The binder covered a surface of a CheW-like domain-containing protein built mostly from β-strands, where valines and an isoleucine lay among glutamates, arginines and exposed backbone. It was an 84-residue helical minibinder that met this surface mainly with its third helix, with a smaller contribution from its first.

Target sequence: MADMAQYVTLGIASELLAVPVERVQEILEVQLVSRLPHAPDYLLGMIDVRGQGVPVVDLCRKLGFDASEDTENTRIIVLNVTVSGRELTFGLKTDRVFEVTVLDEPDLEPPPEIGVKWRSEFIAGIGRRHRAFVTVLDLNRLFEASEISVIAPSNQADGRAA

Starting binder: DEQKKAREMFQRELDYLADAGKEDPVAQQLLDETKKRKKEVMKKMKTLTPAEQKKEYKRQQREYLRLYLEVSELRDVIRQEQNQ

Co-folded model of the target and the binder:
Amino acid sequence: MADMAQYVTLGIASELLAVPVERVQEILEVQLVSRLPHAPDYLLGMIDVRGQGVPVVDLCRKLGFDASEDTENTRIIVLNVTVSGRELTFGLKTDRVFEVTVLDEPDLEPPPEIGVKWRSEFIAGIGRRHRAFVTVLDLNRLFEASEISVIAPSNQADGRAA
Amino acid sequence: DEQKKAREMFQRELDYLADAGKEDPVAQQLLDETKKRKKEVMKKMKTLTPAEQKKEYKRQQREYLRLYLEVSELRDVIRQEQNQ
């Protein structure tokens, strides 16, 4: 009964996406970010989350969508992932967050190889919610090892490991 | 450390519900219920092993996110329609 995978669903532009709920630490309203010099354009900057600096990623830019303007619906989803034995905490700026839910079917379909607005390497699979397509992100693939050192410099590695 | 994370998470939930309760009596009732849930969960966590604490934290995190999104949706509808 409690074994079905659960997701947080979110929107960017006109697309419905999902991330595994177990990776979501919290959801924040948009806040001012501290811009980092020389950072990639998808890295908006840092926010302070209870004394911890958390890098914020513009999910639109990371996935190759057109940029969106912030609204009252804009949210930052703070995520925890483990990559190569390191725990990373980062925020994804999204246009809206909808719900915690299960998908219509437990199995995901592979992403289509249709051109071209998508960086399909970041997709774990395609599901449905109320018959609408939902793209499930693969959080472990969003960042390459070289990108991890930019978004999670030593302050997350040095003082935050348990 | 999972106890600290859970306590901080409950505080965020309580702060959010208190703010939402200014507009919505359902959120005010949920505030009182969440205070009771926090007490029970924090007491339970003191008796758990670290692995069990991690599982309990994840369960409470899902409940927090579900409650946040349900209340946030109601707040958005009320504010957008009434602020028109």
């Amino acid at each position: 009964m409690a074994d079905m995978a659960q997701y947080v669903t979110l929107g960017i532009a006109s697309e419905l996406l999902a991330v595994p709920v177990e990776r979501v630490q919290e959801i924040l309203e948009v806040q001012l970010v501290s811009r980092l010099p020389h950072a990639p354009d998808y890295l908006l900057g840092m926010i302070d989350v209870r004394g911890q600096g958390v890098p914020v990623v513009d999910l639109c830019r990371k996935l190759g969508f057109d940029a969106s303007e912030d609204t009252e619906n804009t949210r930052i989803i703070v995520l925890n992932v483990t990559v190569s034995g390191r725990e990373l905490t980062f925020g994804l700026k999204t246009d809206r967050v909808f719900e915690v839910t299960v998908l219509d079917e437990p199995d995901l379909e592979p992403p289509p190889e249709i051109g071209v607005k998508w960086r399909s390497e970041f997709i774990a699979g395609i599901g449905r919610r109320h018959r609408a397509f939902v793209t499930v992100l693969d959080l472990n693939r969003l960042f390459e090892a070289s990108e991890i050192s930019v978004i999670a410099p030593s302050n997350q590695a040095d003082g935050r490991a348990a | 450390d999972e106890q600290k994370k859970a306590r901080e998470m409950f505080q965020r939930e309580l702060d959010y519900l208190a703010d939402a309760g200014k507009e919505d009596p359902v959120a005010q009732q949920l505030l009182d219920e969440t205070k009771k849930r926090k007490k029970e969960v924090m007491k339970k966590m003191k008796t758990l092993t670290p692995a069990e604490q991690k599982k309990e934290y994840k369960r409470q995190q899902r409940e927090y996110l579900r409650l946040y999104l349900e209340v946030s949706e109601l707040r958005d509808v009320i504010r957008q329609e009434q602020n028109q």

All structures were computed, and each change in binding reflects how a prediction rated the interface rather than a measurement. Every variant was made by substitutions in the baseline, the best binder up to that point.

The first variant was Arg62→Lys + Arg66→Tyr, both in the third helix. Arg62 had rested against target Val21, while Arg66 had hydrogen-bonded to target Gln6 and lain against Val100. It scored far below the starting design. No reliable pose emerged, so neither substitution could be singled out.

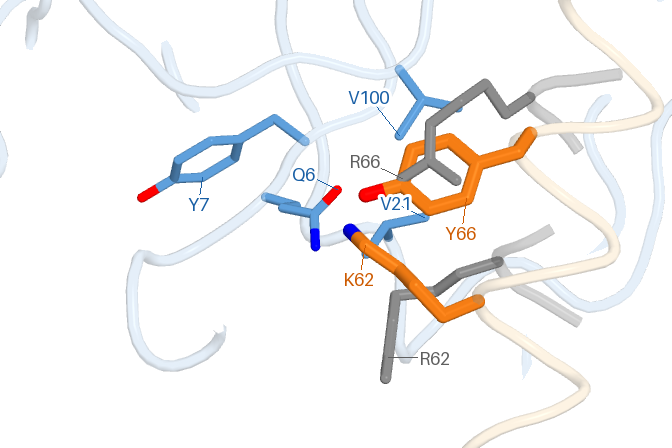
Arg62→Lys + Arg66→Tyr is laid onto the earlier pose near target Gln6, Val21 and Val100, with old side chains gray, new ones orange and target residues blue. Here and below, any dashes link polar atoms that lie close in one sampled model; the text follows the consensus of the predictions, so the two can differ.

Arg62→Val + Asp76→Asn changed the arginine beside target Val21 and a third-helix aspartate that had formed a salt bridge with target Arg75. This ranked far better and became the baseline. Val62 kept the Val21 contact, Asn76 hydrogen-bonded to target Asn73, and binder Lys58 reached the backbone of target Glu22 and Val24. A small nonpolar side chain plausibly suited the valine patch, although either substitution could have supplied the gain.

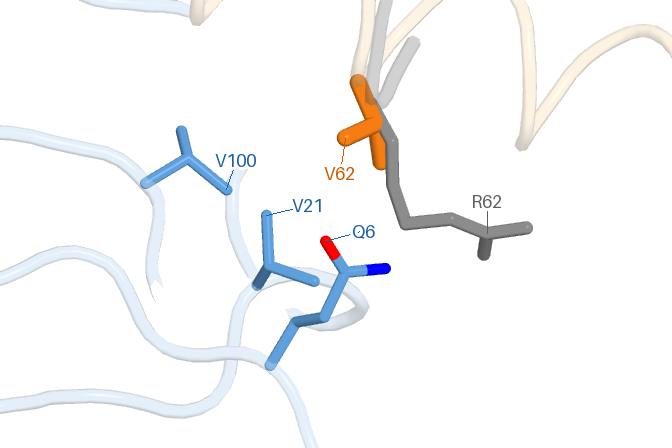
Arg62→Val is shown with target Gln6, Val21 and Val100.

Next came Arg12→Asp + Arg66→Ile. Arg12, in the first helix, had leaned on the like-charged target Arg50, and Arg66 had hydrogen-bonded to target Gln6 and the Val100 backbone. The variant was a far poorer predicted binder and could not be placed with confidence. Isoleucine cannot make those hydrogen bonds, and aspartate may have been repelled by target Glu26.

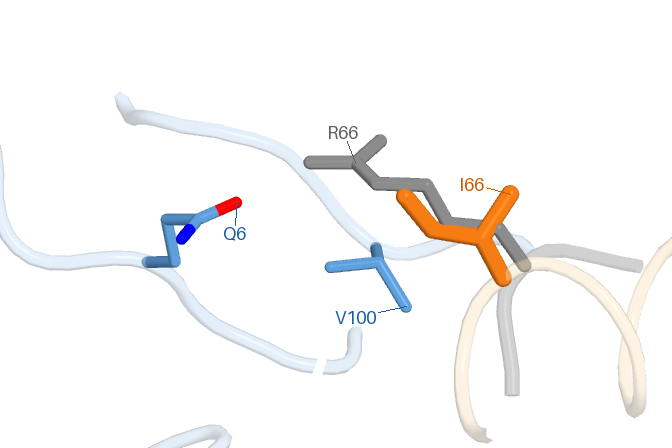
Arg66→Ile is overlaid on the earlier pose beside target Gln6 and Val100.

Arg12→Ile + Leu74→Arg replaced the same neighbor of target Arg50 and a third-helix leucine with no lasting target contact. The pair scored level with the baseline and was not kept. Ile12 lay against target Glu26 and Arg50, and binder Asp15 paired with Arg50, while binder Lys58 lost part of its backbone bonding. Gains and losses may have cancelled.

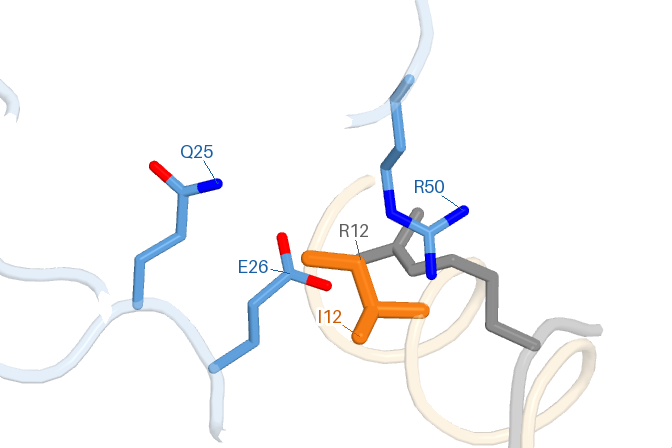
Arg12→Ile appears with target Gln25, Glu26 and Arg50.

In Arg12→Glu + Leu65→Asn, the arginine by target Arg50 changed along with a third-helix leucine that had covered target Val24, Glu26 and Ile27. The result came out far behind in the prediction. Glu12 made no persistent contact, and Asn65 retained only Ile27. A polar amide was probably a poor match for this largely nonpolar spot, though its effect was not isolated.

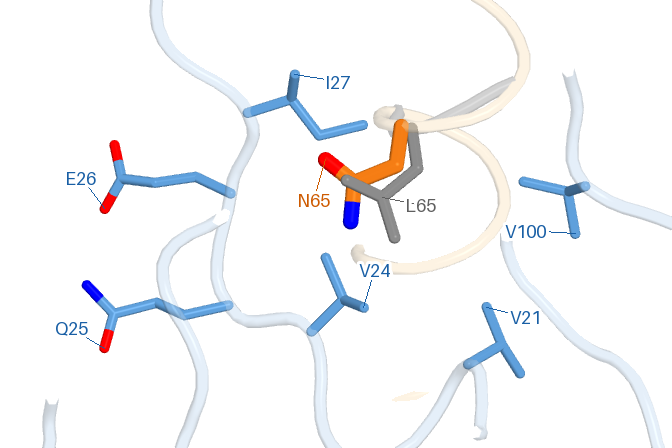
Leu65→Asn is shown among target Val24, Glu26 and Ile27.

Gln3→Glu + Lys58→Leu altered a first-helix residue clear of the target and the third-helix lysine that had hydrogen-bonded to the backbone of target Val21, Glu22 and Val24. It was predicted to destabilize the complex greatly. The binder shifted, Leu58 settled against Val24, and binder Arg66 let go of target Gln6. Leaving that backbone without a donor was a likely cause.

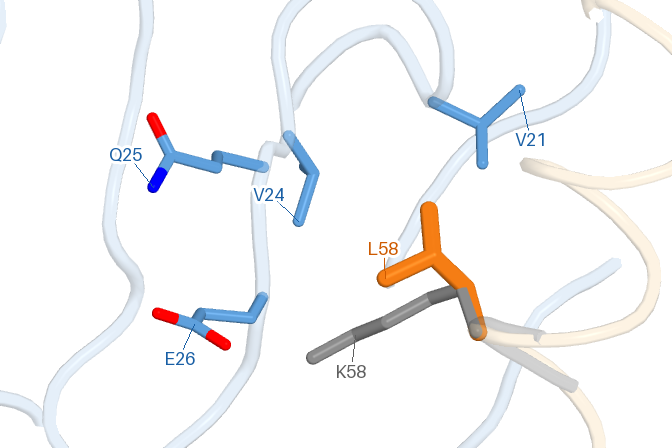
Lys58→Leu is shown near target Val21 and Val24, with the old binder laid onto the new pose.

Farther along the third helix, Tyr68→Ser + Asn76→Ser shortened two side chains. Tyr68 had lain across target Ile27 and Arg75, hydrogen-bonding to the latter, and Asn76 had bonded to target Asn73. The variant ranked worse. Ser68 only grazed Ile27, and Ser76 scarcely reached target Glu72 and Arg75, suggesting that serine was too short at one or both sites.

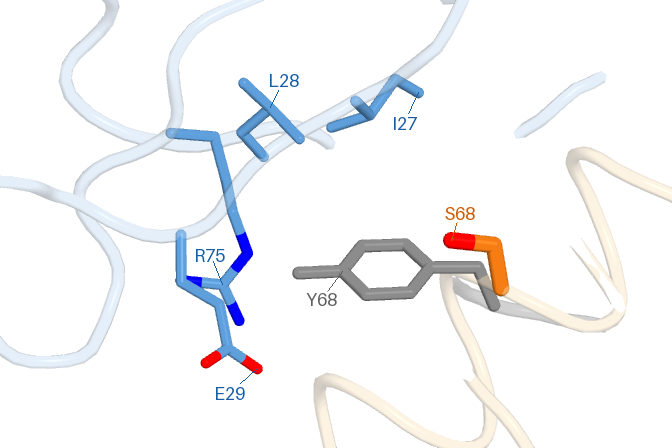
Tyr68→Ser is drawn with target Ile27, Glu29 and Arg75.

Arg12→Lys + Arg79→Val exchanged the arginine against target Arg50 and another, near the binder's C-terminus, that had brushed target Glu29. It scored far below the baseline. Lys12 formed a salt bridge with target Glu26 while staying near Arg50, Val79 met target Glu72, and binder Gln61 lost its packing against target Gln25. These contacts did not explain so large a drop.

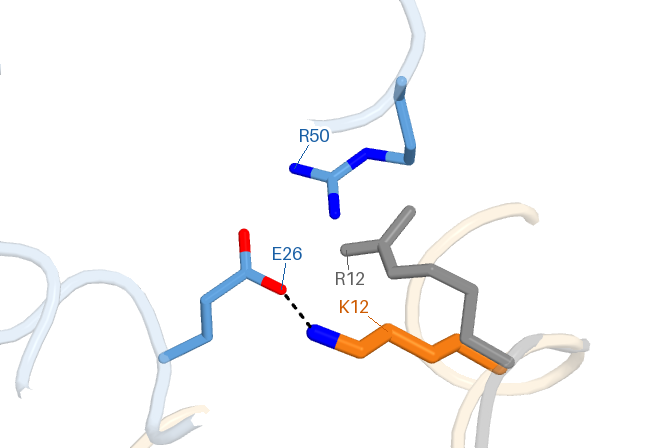
Arg12→Lys appears beside target Glu26 and Arg50.

Lys58→Leu + Glu73→Arg involved the lysine bonded to the target backbone and a third-helix glutamate paired with target Arg96. This ranked far worse, with no dependable pose. Loss of the backbone bonds and repulsion from Arg96 could both have contributed.

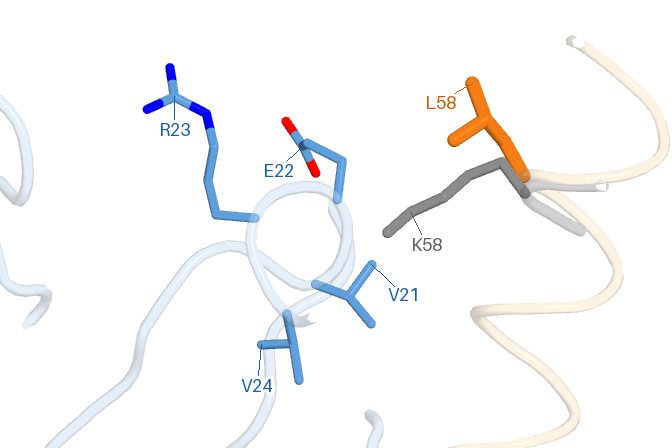
Lys58→Leu is superimposed on the earlier pose by target Val21, Glu22 and Val24.

Lys58→Leu + Gln61→Lys changed that same backbone-bonded lysine and, one helical turn away, a glutamine bonded to the backbone of target Gln25. The variant came out ahead in the prediction and became the baseline. Lys61 took over the backbone bonds to target Val21, Glu22 and Val24, while Leu58 nestled against Val21 and Glu22. Binder Arg12 gained the Gln25 backbone and a salt bridge to target Glu26. Leucine at 58 was apparently acceptable once another lysine served this backbone.

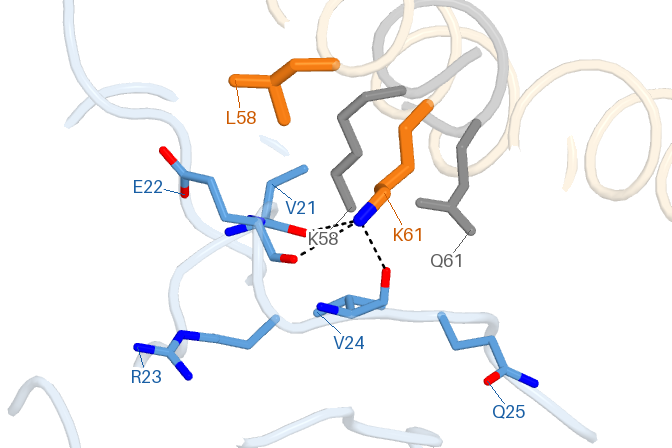
Lys58→Leu + Gln61→Lys is shown along target Val21 through Gln25.

With Tyr16→Asn + Tyr68→Arg, the old residues were a first-helix tyrosine that had skimmed target Glu29 and the tyrosine on target Ile27. The product was a poorer predicted binder. Asn16 hardly reached target Arg50, and Arg68 traded Ile27 for a salt bridge with target Glu26. As with serine at 68, losing the ring's cover of Ile27 may have been the cost.

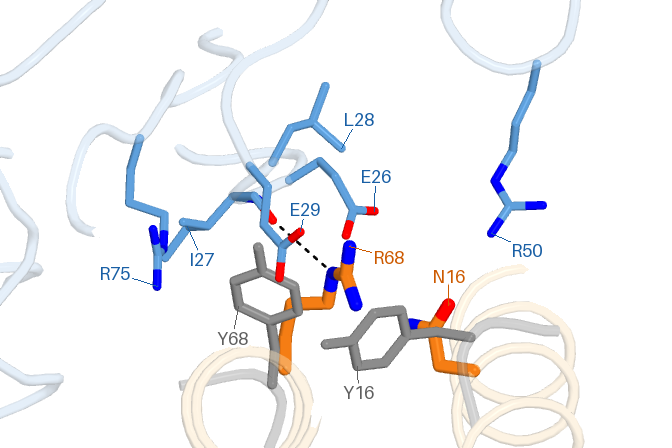
Tyr16→Asn + Tyr68→Arg is drawn with target Glu26, Ile27, Glu29 and Arg50.

Leu74→Arg + Gln80→Arg replaced the leucine that made no regular target contact and a glutamine, late in the third helix, hydrogen-bonded to target Glu72. The pair was predicted to stabilize the complex and was carried forward. Arg80 lay along Glu72 in a salt bridge, and binder Asn76 gained contacts with target Glu72 and Asn73. Since Arg74 stayed off the target, the new charge pair was the likelier cause, though it was never tested alone.

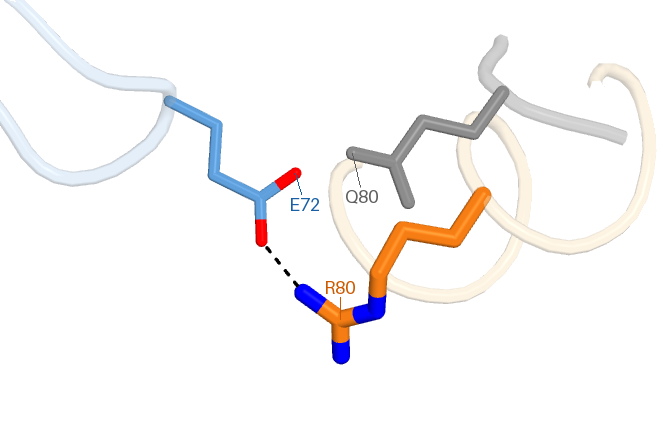
Gln80→Arg is shown with target Glu72.

In Val62→Leu + Leu69→His, the valine had touched target Gln6 and Val100, and the third-helix leucine had sat on target Val97 and Glu99. The variant fell far behind in the prediction. Leu62 met target Gln6 and Val21, His69 hydrogen-bonded to the backbone of target Phe98, and binder Tyr68 lost its bond to target Arg75. Extra bulk at 62 or polarity at 69 may have disturbed the seating of the helix.

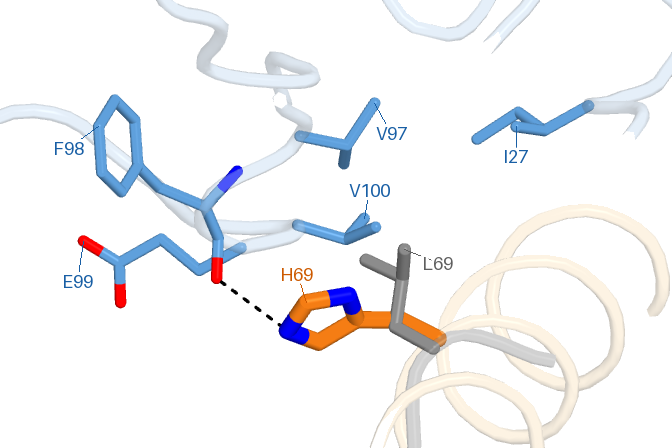
Leu69→His appears with target Ile27, Val97, Phe98 and Glu99.

Glu2→Ile + Arg12→Ile lay wholly in the first helix. Glu2 had no stable target contact, whereas Arg12 had engaged target Gln25, Glu26 and Arg50. The ranking was essentially unchanged, and the baseline stayed. Ile2 remained off the interface and Ile12 rested on Glu26 and Arg50, so nonpolar packing seemed able to stand in for the arginine's polar bonds.

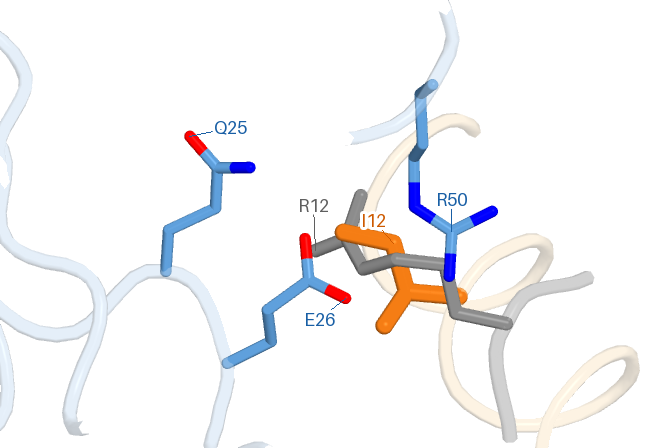
Arg12→Ile is drawn beside target Gln25, Glu26 and Arg50.

Arg12→Ile + Glu63→Val again replaced the arginine at target Gln25, Glu26 and Arg50, now with a third-helix glutamate that lacked a steady partner on the target. It scored about the same as the baseline and was set aside. Ile12 packed as before and Val63 made no lasting contact, again suggesting that the Glu26 salt bridge was dispensable.

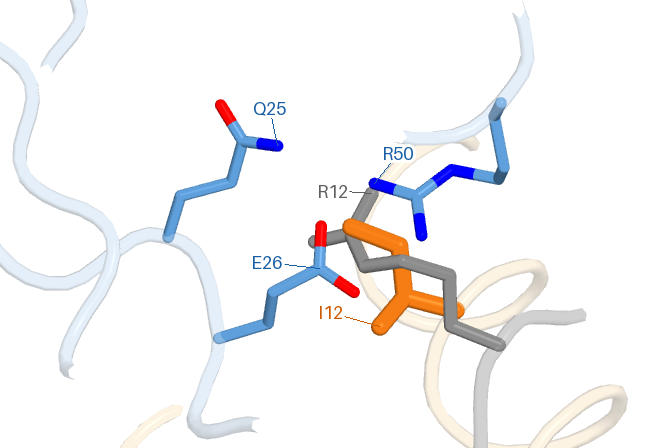
Arg12→Ile is shown near target Gln25, Glu26 and Arg50.

Arg12→Glu + Leu69→His changed that arginine, with the same contacts, and the leucine on target Val97 and Glu99. It ranked far worse. Glu12 formed a salt bridge with target Arg50 and His69 bonded to the backbone of target Phe98, but binder Tyr68 lost target Arg75 and binder Val62 lost target Val100. The earlier histidine variant had similar losses, which pointed to His69 without clearing Glu12.

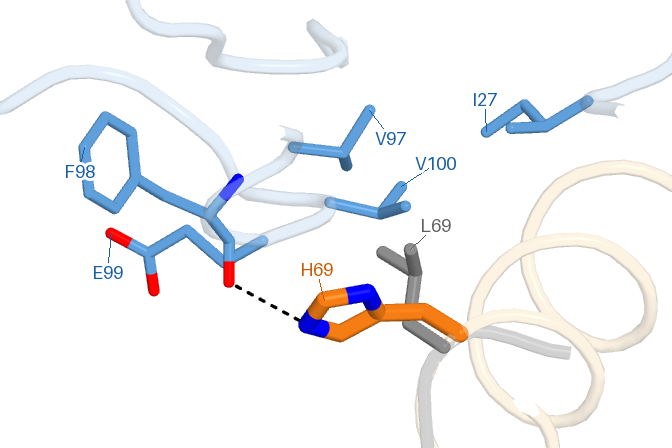
Leu69→His is shown among target Val97, Phe98, Glu99 and Val100.

The best design was the baseline reached with Leu74→Arg + Gln80→Arg, a far better predicted binder than the start, with a confidently modelled interface. In all, it carried Lys58→Leu + Gln61→Lys + Arg62→Val + Leu74→Arg + Asp76→Asn + Gln80→Arg.

Final binder: DEQKKAREMFQRELDYLADAGKEDPVAQQLLDETKKRKKEVMKKMKTLTPAEQKKEYLRQKVEYLRLYLEVSERRNVIRREQNQ

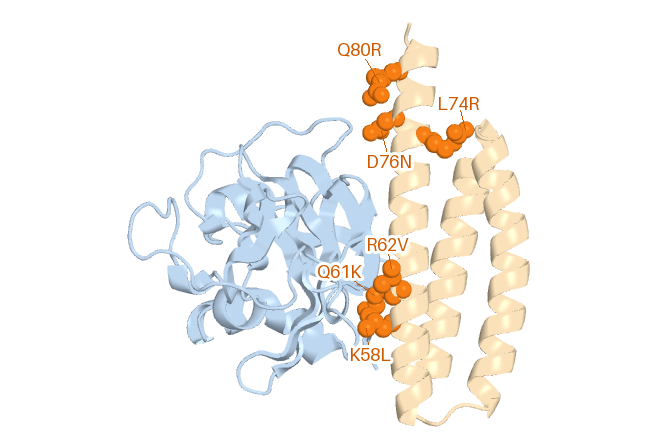
The final complex is shown with the target pale blue, the binder pale orange and the side chains that differ from the start as orange spheres.

Because substitutions came in pairs, the preferences of single positions remain inferences. The predictions favored a third helix with a nonpolar center: Val62, Leu65, Tyr68 and Leu69 over target Val24, Ile27, Val97 and Val100, with binder Arg66 bonded to the Val100 backbone. At one end they favored a lysine reaching the backbone of target Val21, Glu22 and Val24, best placed at binder position 61 with leucine at 58. At the other they favored Asn76 and Arg80 against the target loop holding Glu72 and Asn73. Binder position 12 accepted arginine or isoleucine, whereas aspartate, glutamate and lysine there appeared only in much poorer predicted binders. The predictions also weighed against leaving the target backbone without its lysine, putting polar side chains at binder positions 65 or 69, and replacing the binder's Arg66, Tyr68, Glu73 or Arg79.